Target, a cupin domain-containing protein from Sphingomonadaceae: MNRFLIAASLAAMAPAPAMAQDAPGAPGAYVTAGQIAAARARAVAGVRPGHGTSSQALMTYGPYTAKLEYHTGPNIANAHPGQAELFQALEGSGAMVTGGTIVRSGESSSIVGGTERRIAAGDVFIVPEGMPHWFPRVDGHLVMISVMLPAPAPITAITTK

Starting nanobody, numbered sequentially along the chain: DVQLVESGGGLVQAGGSLGLSCAASGTIFSKYNVGWYRQAPGKQREMVATSNPSGRVYYADSAKGRFTISRDNAKNTVYLQMNSLKPEDTAVYYCNYGDGDSDDPDDFYWGQGTQVTVSS

Predicted starting complex, target first:
Amino acid sequence: MNRFLIAASLAAMAPAPAMAQDAPGAPGAYVTAGQIAAARARAVAGVRPGHGTSSQALMTYGPYTAKLEYHTGPNIANAHPGQAELFQALEGSGAMVTGGTIVRSGESSSIVGGTERRIAAGDVFIVPEGMPHWFPRVDGHLVMISVMLPAPAPITAITTK
Amino acid sequence: DVQLVESGGGLVQAGGSLGLSCAASGTIFSKYNVGWYRQAPGKQREMVATSNPSGRVYYADSAKGRFTISRDNAKNTVYLQMNSLKPEDTAVYYCNYGDGDSDDPDDFYWGQGTQVTVSS
Repeated sequence: MNRFLIAASLAAMAPAPAMAQDAPGAPGAYVTAGQIAAARARAVAGVRPGHGTSSQALMTYGPYTAKLEYHTGPNIANAHPGQAELFQALEGSGAMVTGGTIVRSGESSSIVGGTERRIAAGDVFIVPEGMPHWFPRVDGHLVMISVMLPAPAPITAITTK
Repeated sequence: DVQLVESGGGLVQAGGSLGLSCAASGTIFSKYNVGWYRQAPGKQREMVATSNPSGRVYYADSAKGRFTISRDNAKNTVYLQMNSLKPEDTAVYYCNYGDGDSDDPDDFYWGQGTQVTVSS
């Protein structure tokens, strides 16, 4: 029963299943371009009136998660304690605001006082853990892959540069 | 549905301290981001602090160094300790929870709020 149950494990003790054991480094995770295109199609089909973003999961590999995000209007402003978020813009263009104060009005969530920049297909950027971020406007649409990255334990390093 | 009940609000003089708490029933906070927002009259509701399931925290600039969020997952309770209070901290304070990875505005849940008034 327990071996059938798995997760992953093997079990109880060590760190987390999927049981690390004797294997050489575990293989990574892989999402093909075709799977990304299929996720994009599902995200487009999932657009709802009054919602500026439709997303589809792409992968989960330990603490790392990736999504395809399809933006057609303002999303909700957010901040992720303990996680940084890396984005790659695949299609379209729009605006991004970082920093500032997250505020809410009715069902929407936005930023006041942040820094705005333009983003376009081909851009790659990262939002540090905890930093507010918001995509208030798109030019028709914007497609991104986002990857949540666990932030390390708080580190105060002396930068030599 | 989950109920969120804030408590601990009240009247306090500038420079004073106040501790807020928010208890949830019907859910397990340990799976969610939990946090505090506040709304002063005539203003939008703004984020004050949020904490992820592992206890990492974010503070708005207006709260850093004065406010401390903490959570007790065993009691399904989140706290906000407010020190060095200023009149501009006067607001209704709301706790909330939600899946921190959600892009859906309908996945954020709120309490009824507790009034904090800081007199000069």

All structures and binding effects here are computed rather than measured, and may be mistaken.

## Variant 1: Pro105Lys

The starting nanobody is the first template, meaning the best design so far. Its CDR3 residue Pro105 rests against target His51 and Ile76. Will the target be bound less tightly after Pro105Lys?

Result: Yes, less tightly, by prediction. No reliable pose emerges. A flexible, charged lysine probably replaces the compact proline ring poorly.

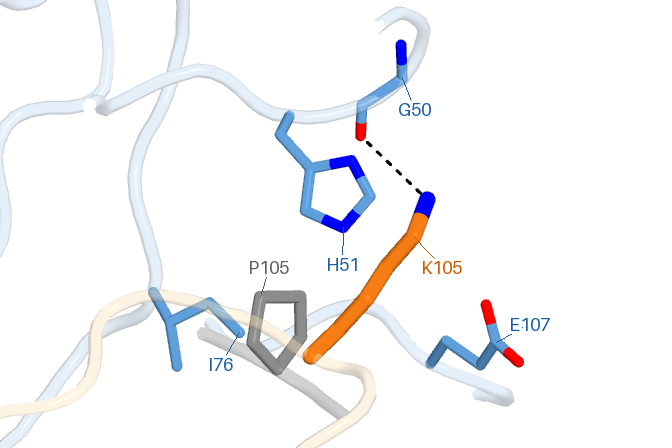
Pro105Lys beside target His51, Ile76 and Glu107, with the old side chain gray, the new one orange and target residues blue. The close-ups each come from a single predicted structure, whose polar contacts are dashed; a bond that most other predictions lack is treated as absent in the text.

## Variant 2: Asn33Val

Asn33, in the binder's CDR1, grazes target Ala79 and Pro81. Is the Asn33Val version a better binder than the template?

Result: No, it is predicted to be a far poorer binder, with no dependable pose. Such faint contacts do not explain so large a loss.

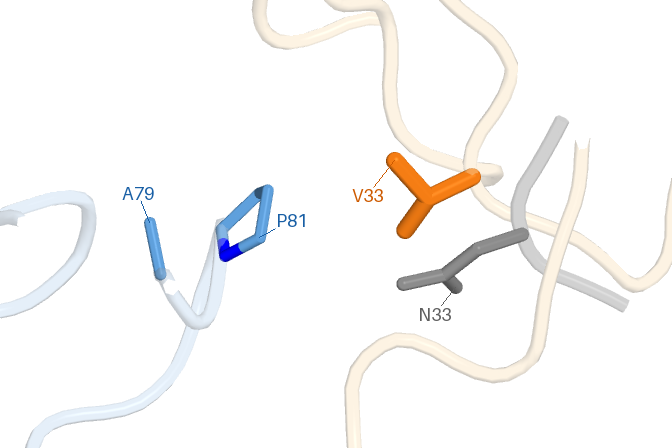
Asn33Val beside target Ala79 and Pro81.

## Variant 3: Asn33Leu

Leucine is closer in shape to that same asparagine beside target Ala79 and Pro81. What is the binding outcome of Asn33Leu?

Result: Greatly impaired binding is predicted, again without a trustworthy pose. Both nonpolar replacements fare badly, suggesting that the polar amide matters, perhaps for loop shape.

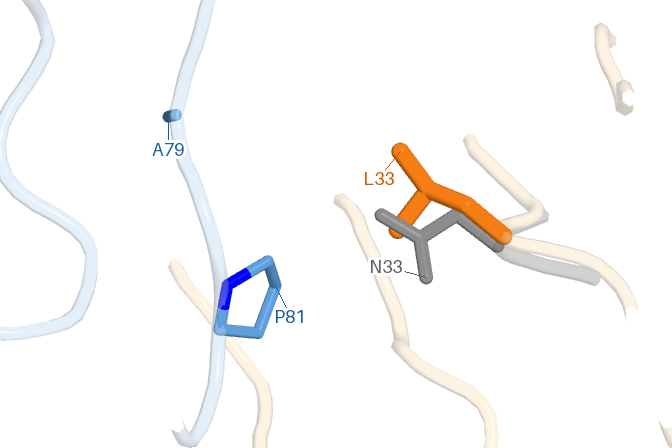
Asn33Leu overlaid on the template's pose, with target Ala79 and Pro81.

## Variant 4: Tyr58Asn

Tyr58, in CDR2, lies against target Gly130 and Pro132. Is binding enhanced by Tyr58Asn?

Result: No, predicted binding is diminished. The nanobody sits differently, and Asn58 makes no lasting target contact. A small polar group probably cannot replace the ring's nonpolar packing.

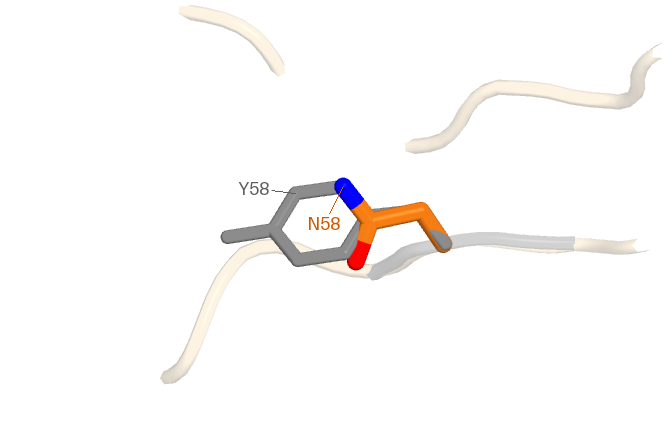
Tyr58Asn, with the template overlaid on the variant's pose.

## Variant 5: Ile28Asp + Val57Thr + Gly100Asp + Ser102Gly

Binder Ile28 has no regular target contact, Val57 skims target Pro81, and Ser102 skims target Ile76 and Asn78. The Gly100 backbone hydrogen-bonds to target Asn78 and His80. Is this variant going to bind worse?

Result: Yes, far worse in the prediction. Its placement is uncertain, and none of the four swaps can be singled out.

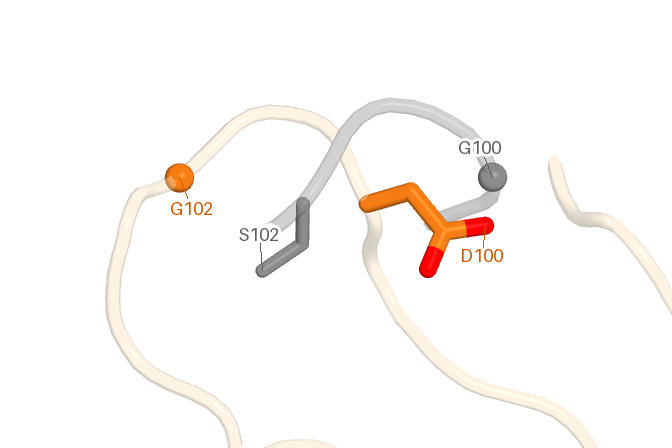
Gly100Asp + Ser102Gly overlaid on the template's pose.

## Variant 6: Tyr58Val

Valine now replaces the tyrosine lying against target Gly130 and Pro132. Does Tyr58Val tend to improve or spoil binding?

Result: It improves predicted binding, and this becomes the template. Val58 nestles against target Pro81 and Gly130. Since asparagine fared worse, this patch seems to prefer a compact hydrophobic side chain.

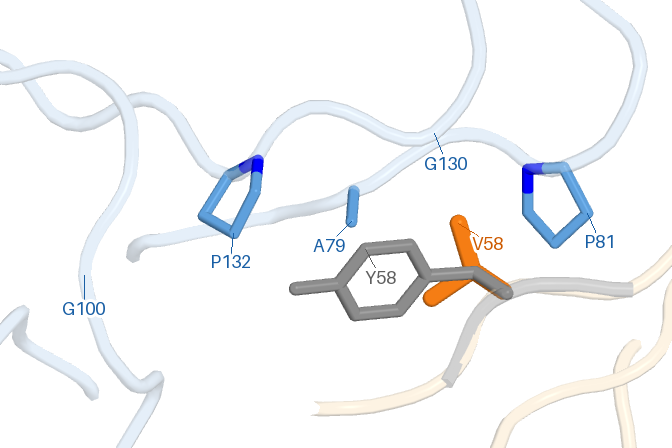
Tyr58Val with target Pro81, Gly130 and Pro132.

## Variant 7: Val57Thr + Gly98Glu

Binder Val57 brushes target Pro81, while Gly98 in CDR3 has no consistent target partner. Will the target be bound less tightly after these swaps?

Result: No, tighter binding is predicted, and both swaps enter the template. Thr57 still just brushes Pro81, but Glu98 forms a salt bridge with target Arg104. Binder Tyr37 gains a hydrogen bond to that arginine, and binder Phe108 settles against target Ile76. The charge pairing plausibly helps, though neither swap is tested alone.

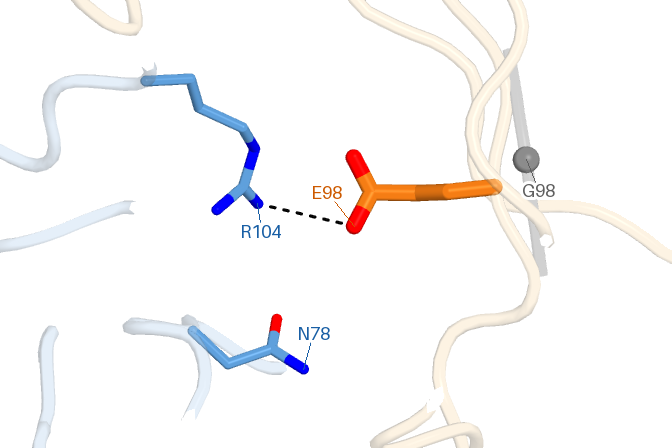
Gly98Glu with target Asn78 and Arg104.

## Variant 8: Ile28Asp + Arg56Tyr + Gly100Asp + Pro105Tyr

Binder Arg56 lies along target Pro81 and Gly82, pairs with Glu129 and hydrogen-bonds to the Ala151 backbone. Binder Pro105 meets target His51, Ile76 and Glu107; Gly100 grazes target Asn78 and His80; Ile28 lacks a stable contact. Is this version a better binder than the template?

Result: No, it is modelled as far poorer, with no reliable pose. Losing the arginine's salt bridge or the proline's packing could contribute.

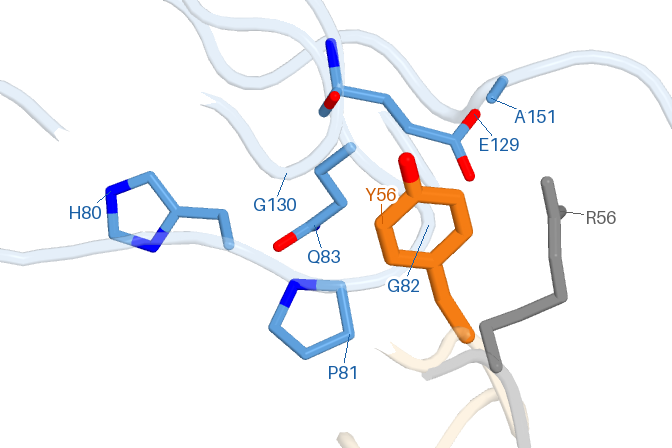
Arg56Tyr overlaid on the template's pose, with target Pro81, Gly82, Glu129 and Ala151.

## Variant 9: Thr57Ile

Thr57, in CDR2, only just reaches target Pro81. How would you characterise the outcome of Thr57Ile?

Result: Predicted binding is about unchanged, so the template keeps threonine. Ile57 touches Pro81 just as lightly, suggesting that this side chain contributes little.

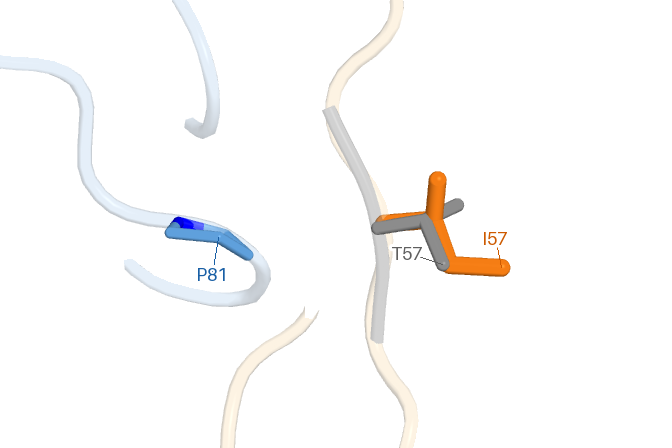
Thr57Ile beside target Pro81.

## Variant 10: Asn52Asp + Arg56Leu + Gly100Tyr + Asp101Leu

In CDR2, Asn52 rests on target Pro81 and hydrogen-bonds to its backbone, while Arg56 pairs with target Glu129. In CDR3, Gly100 skims target Asn78 and His80, and the Asp101 backbone hydrogen-bonds to target Lys67. Do these swaps enhance binding?

Result: No, computed binding is sharply diminished, and the pose is unresolved. Aspartate cannot donate asparagine's hydrogen bond and leucine cannot form a salt bridge, but any of the four swaps may contribute.

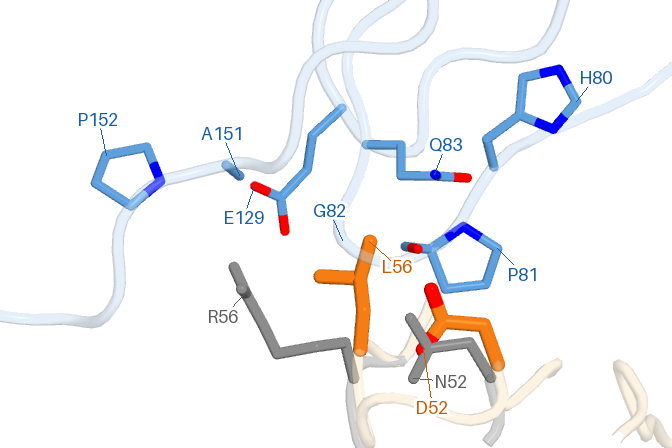
Asn52Asp + Arg56Leu overlaid on the template's pose, with target Pro81, Gly82 and Glu129.

## Variant 11: Asn52Tyr + Val58Gln

Binder Asn52 hydrogen-bonds to target Pro81, and binder Val58 sits against target Pro81 and Gly130. Is this pair going to make binding worse?

Result: Yes, much worse binding is expected, and no convincing pose appears. Tyrosine may crowd the site, and glutamine may be too polar for the valine's patch.

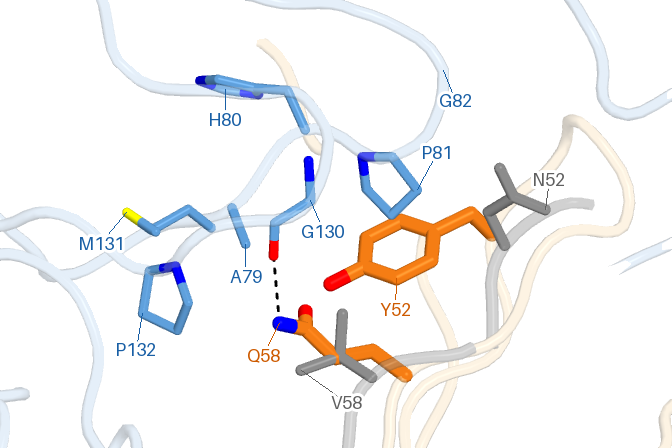
Asn52Tyr + Val58Gln with target Pro81, Gly130 and Pro132.

## Variant 12: Asp106Gln

Asp106, in CDR3, sits near another negative charge, target Glu107. Does Asp106Gln tend to improve or spoil binding?

Result: It seems to do neither in the prediction, and the template stays. Gln106 lightly touches target Arg48. The apparent repulsion probably costs little.

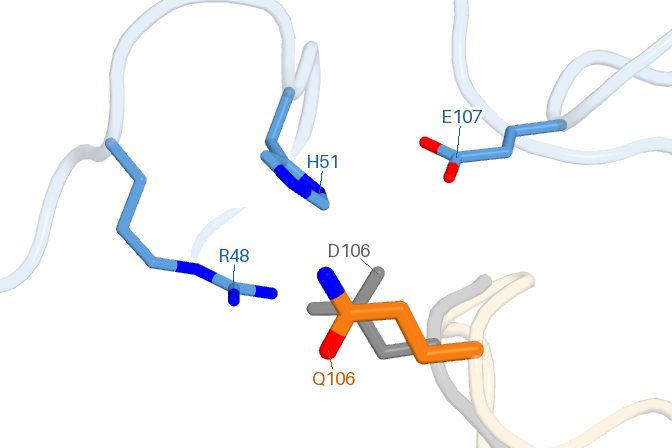
Asp106Gln with target Arg48, His51 and Glu107.

## Variant 13: Arg56Lys + Asp106Gly

Binder Arg56 engages target Pro81, Gly82, Glu129 and Ala151, while binder Asp106 neighbours target Glu107. Will the target be held less tightly after these swaps?

Result: Yes, far less tightly, as modelled. Lys56 retains the Pro81 and Gly82 packing but loses the salt bridge and hydrogen bond. The nanobody shifts, and its Thr50 stops packing against Pro81. Positive charge alone may not replace arginine's reach and bonding geometry, though glycine could also loosen CDR3.

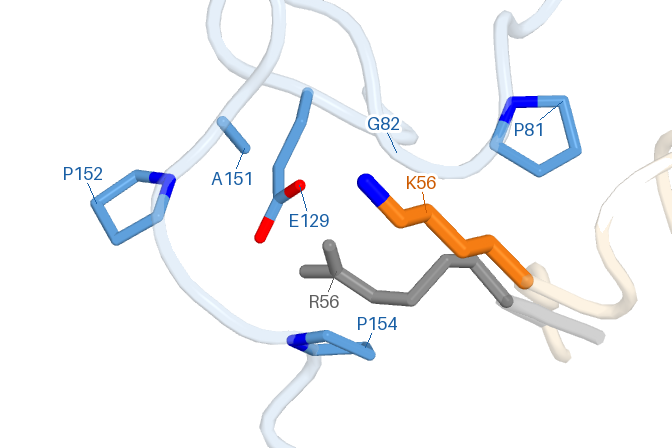
Arg56Lys with target Pro81, Gly82, Glu129 and Ala151.

## Variant 14: Gly100Asp + Asp103Glu

Binder Gly100 grazes target Asn78 and His80. Binder Asp103 hydrogen-bonds to target Ser55 and pairs with target Lys67, close to the target's negative Glu69. Is this version a better binder than the template?

Result: Yes, it is predicted to be the better binder and becomes the template. Asp100 hydrogen-bonds to His80 and, through its backbone, to Asn78. Glu103 keeps the Ser55 bond and lies against target Thr53, leaving both Lys67 and Glu69. Added hydrogen bonds and reduced repulsion may together outweigh the lost salt bridge.

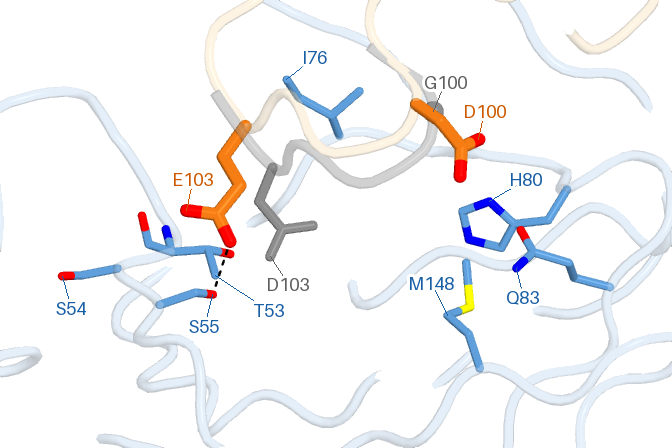
Gly100Asp + Asp103Glu with target Thr53, Ser55 and His80.

## Variant 15: Arg56Tyr + Glu103Asp

Binder Arg56 rests on target Pro81 and Gly82 and pairs with Glu129, while binder Glu103 contacts target Thr53 and Ser55. What is the binding outcome of these swaps?

Result: Severely impaired binding is predicted. The nanobody moves, placing Tyr56 against target Pro63 and Pro150. Asp103 merely brushes target Ile76, and binder Glu46 loses target Thr101. The missing arginine may release an anchor, although the shorter acid could matter too.

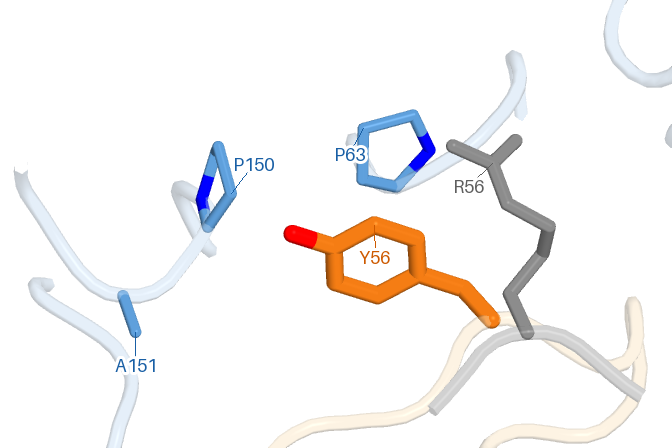
Arg56Tyr with target Pro63 and Pro150, the template overlaid on the variant's pose.

## Variant 16: Tyr32Leu + Thr50Leu + Asp99Pro + Ser102Gly

Binder Tyr32 and Asp99 make no persistent target contact. Thr50 skims target Pro81, and Ser102 skims target Ile76. Is binding enhanced by this variant?

Result: Yes, predicted binding is enhanced, and all four swaps join the template. Leu50 fits against Pro81, Gly102 grazes target Ile76 and Asn78, and Leu32 and Pro99 remain without regular contacts. Binder Asp101 gains a salt bridge to target Lys67. Fuller hydrophobic packing and a reshaped CDR3 are both plausible causes.

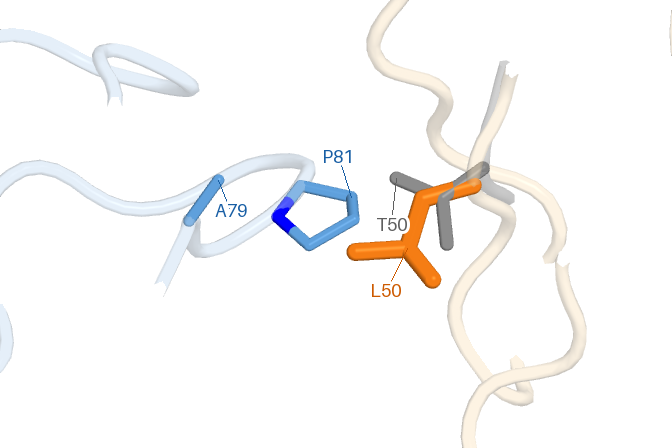
Thr50Leu with target Ala79 and Pro81.

## Variant 17: Ser51Leu + Pro99Ile

Ser51 in CDR2 scarcely reaches target Pro81, and Pro99 in CDR3 has no consistent target partner. Is this variant going to bind worse?

Result: Yes, far worse by prediction. Neither new residue adds contact, and the pose moves. Binder Asp101 and Asp104 lose their salt bridges to target Lys67 and Arg48, and binder Glu103 leaves target Thr53. The effect seems indirect, perhaps through loop shape.

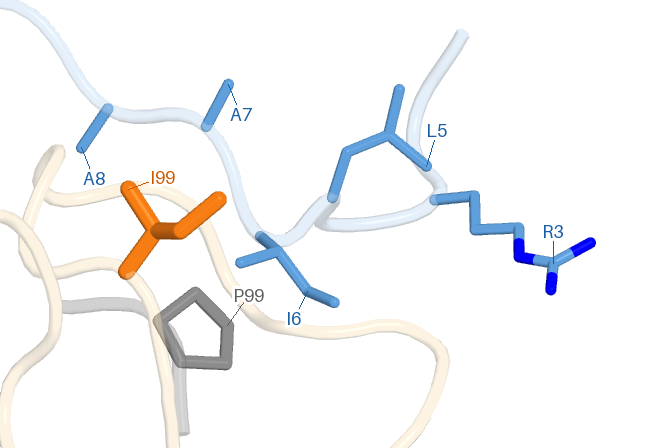
Pro99Ile with target Arg3, Leu5 and Ile6.

## The final design

Variant 16 is the best overall, predicted to bind far better than the start. It carries Tyr32Leu + Thr50Leu + Val57Thr + Tyr58Val + Gly98Glu + Asp99Pro + Gly100Asp + Ser102Gly + Asp103Glu.

Final sequence: DVQLVESGGGLVQAGGSLGLSCAASGTIFSKLNVGWYRQAPGKQREMVALSNPSGRTVYADSAKGRFTISRDNAKNTVYLQMNSLKPEDTAVYYCNYEPDDGEDPDDFYWGQGTQVTVSS

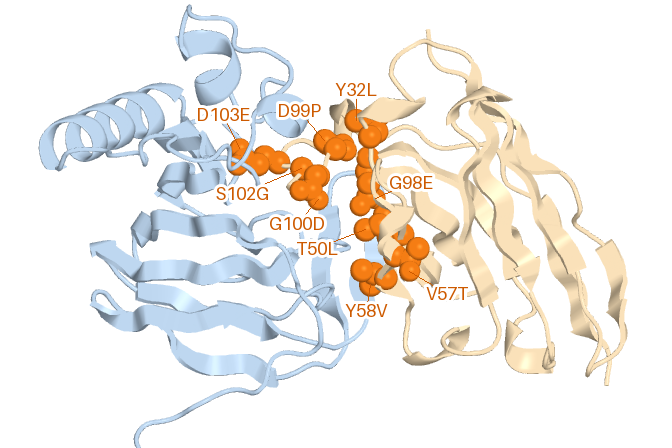
The final complex, with the target pale blue, the binder pale orange and side chains that differ from the start as orange spheres.

## What this target wants

The predictions favour a CDR2 that surrounds target Pro81, with aliphatic side chains at binder positions 50 and 58, a hydrogen-bond donor at Asn52, and Arg56 reaching target Glu129.

They also favour an acidic CDR3 with well-placed partners. Binder Glu98, Asp101 and Asp104 pair with target Arg104, Lys67 and Arg48 respectively, while binder Asp100 and Glu103 hydrogen-bond to target His80 and Ser55. The rings of binder Pro105 and Phe108 cover target Ile76. Framework residues 44 to 47, never varied, run along the target strand from Thr101 to Arg104, and binder Tyr37 and Trp110 also meet that arginine.

The predictions argue against nonpolar replacements for binder Asn33, polar amides at 58 and lysine at 105. Replacing Asn52, Arg56, Ser51 or Pro99 also looks risky, although each was changed only alongside other swaps.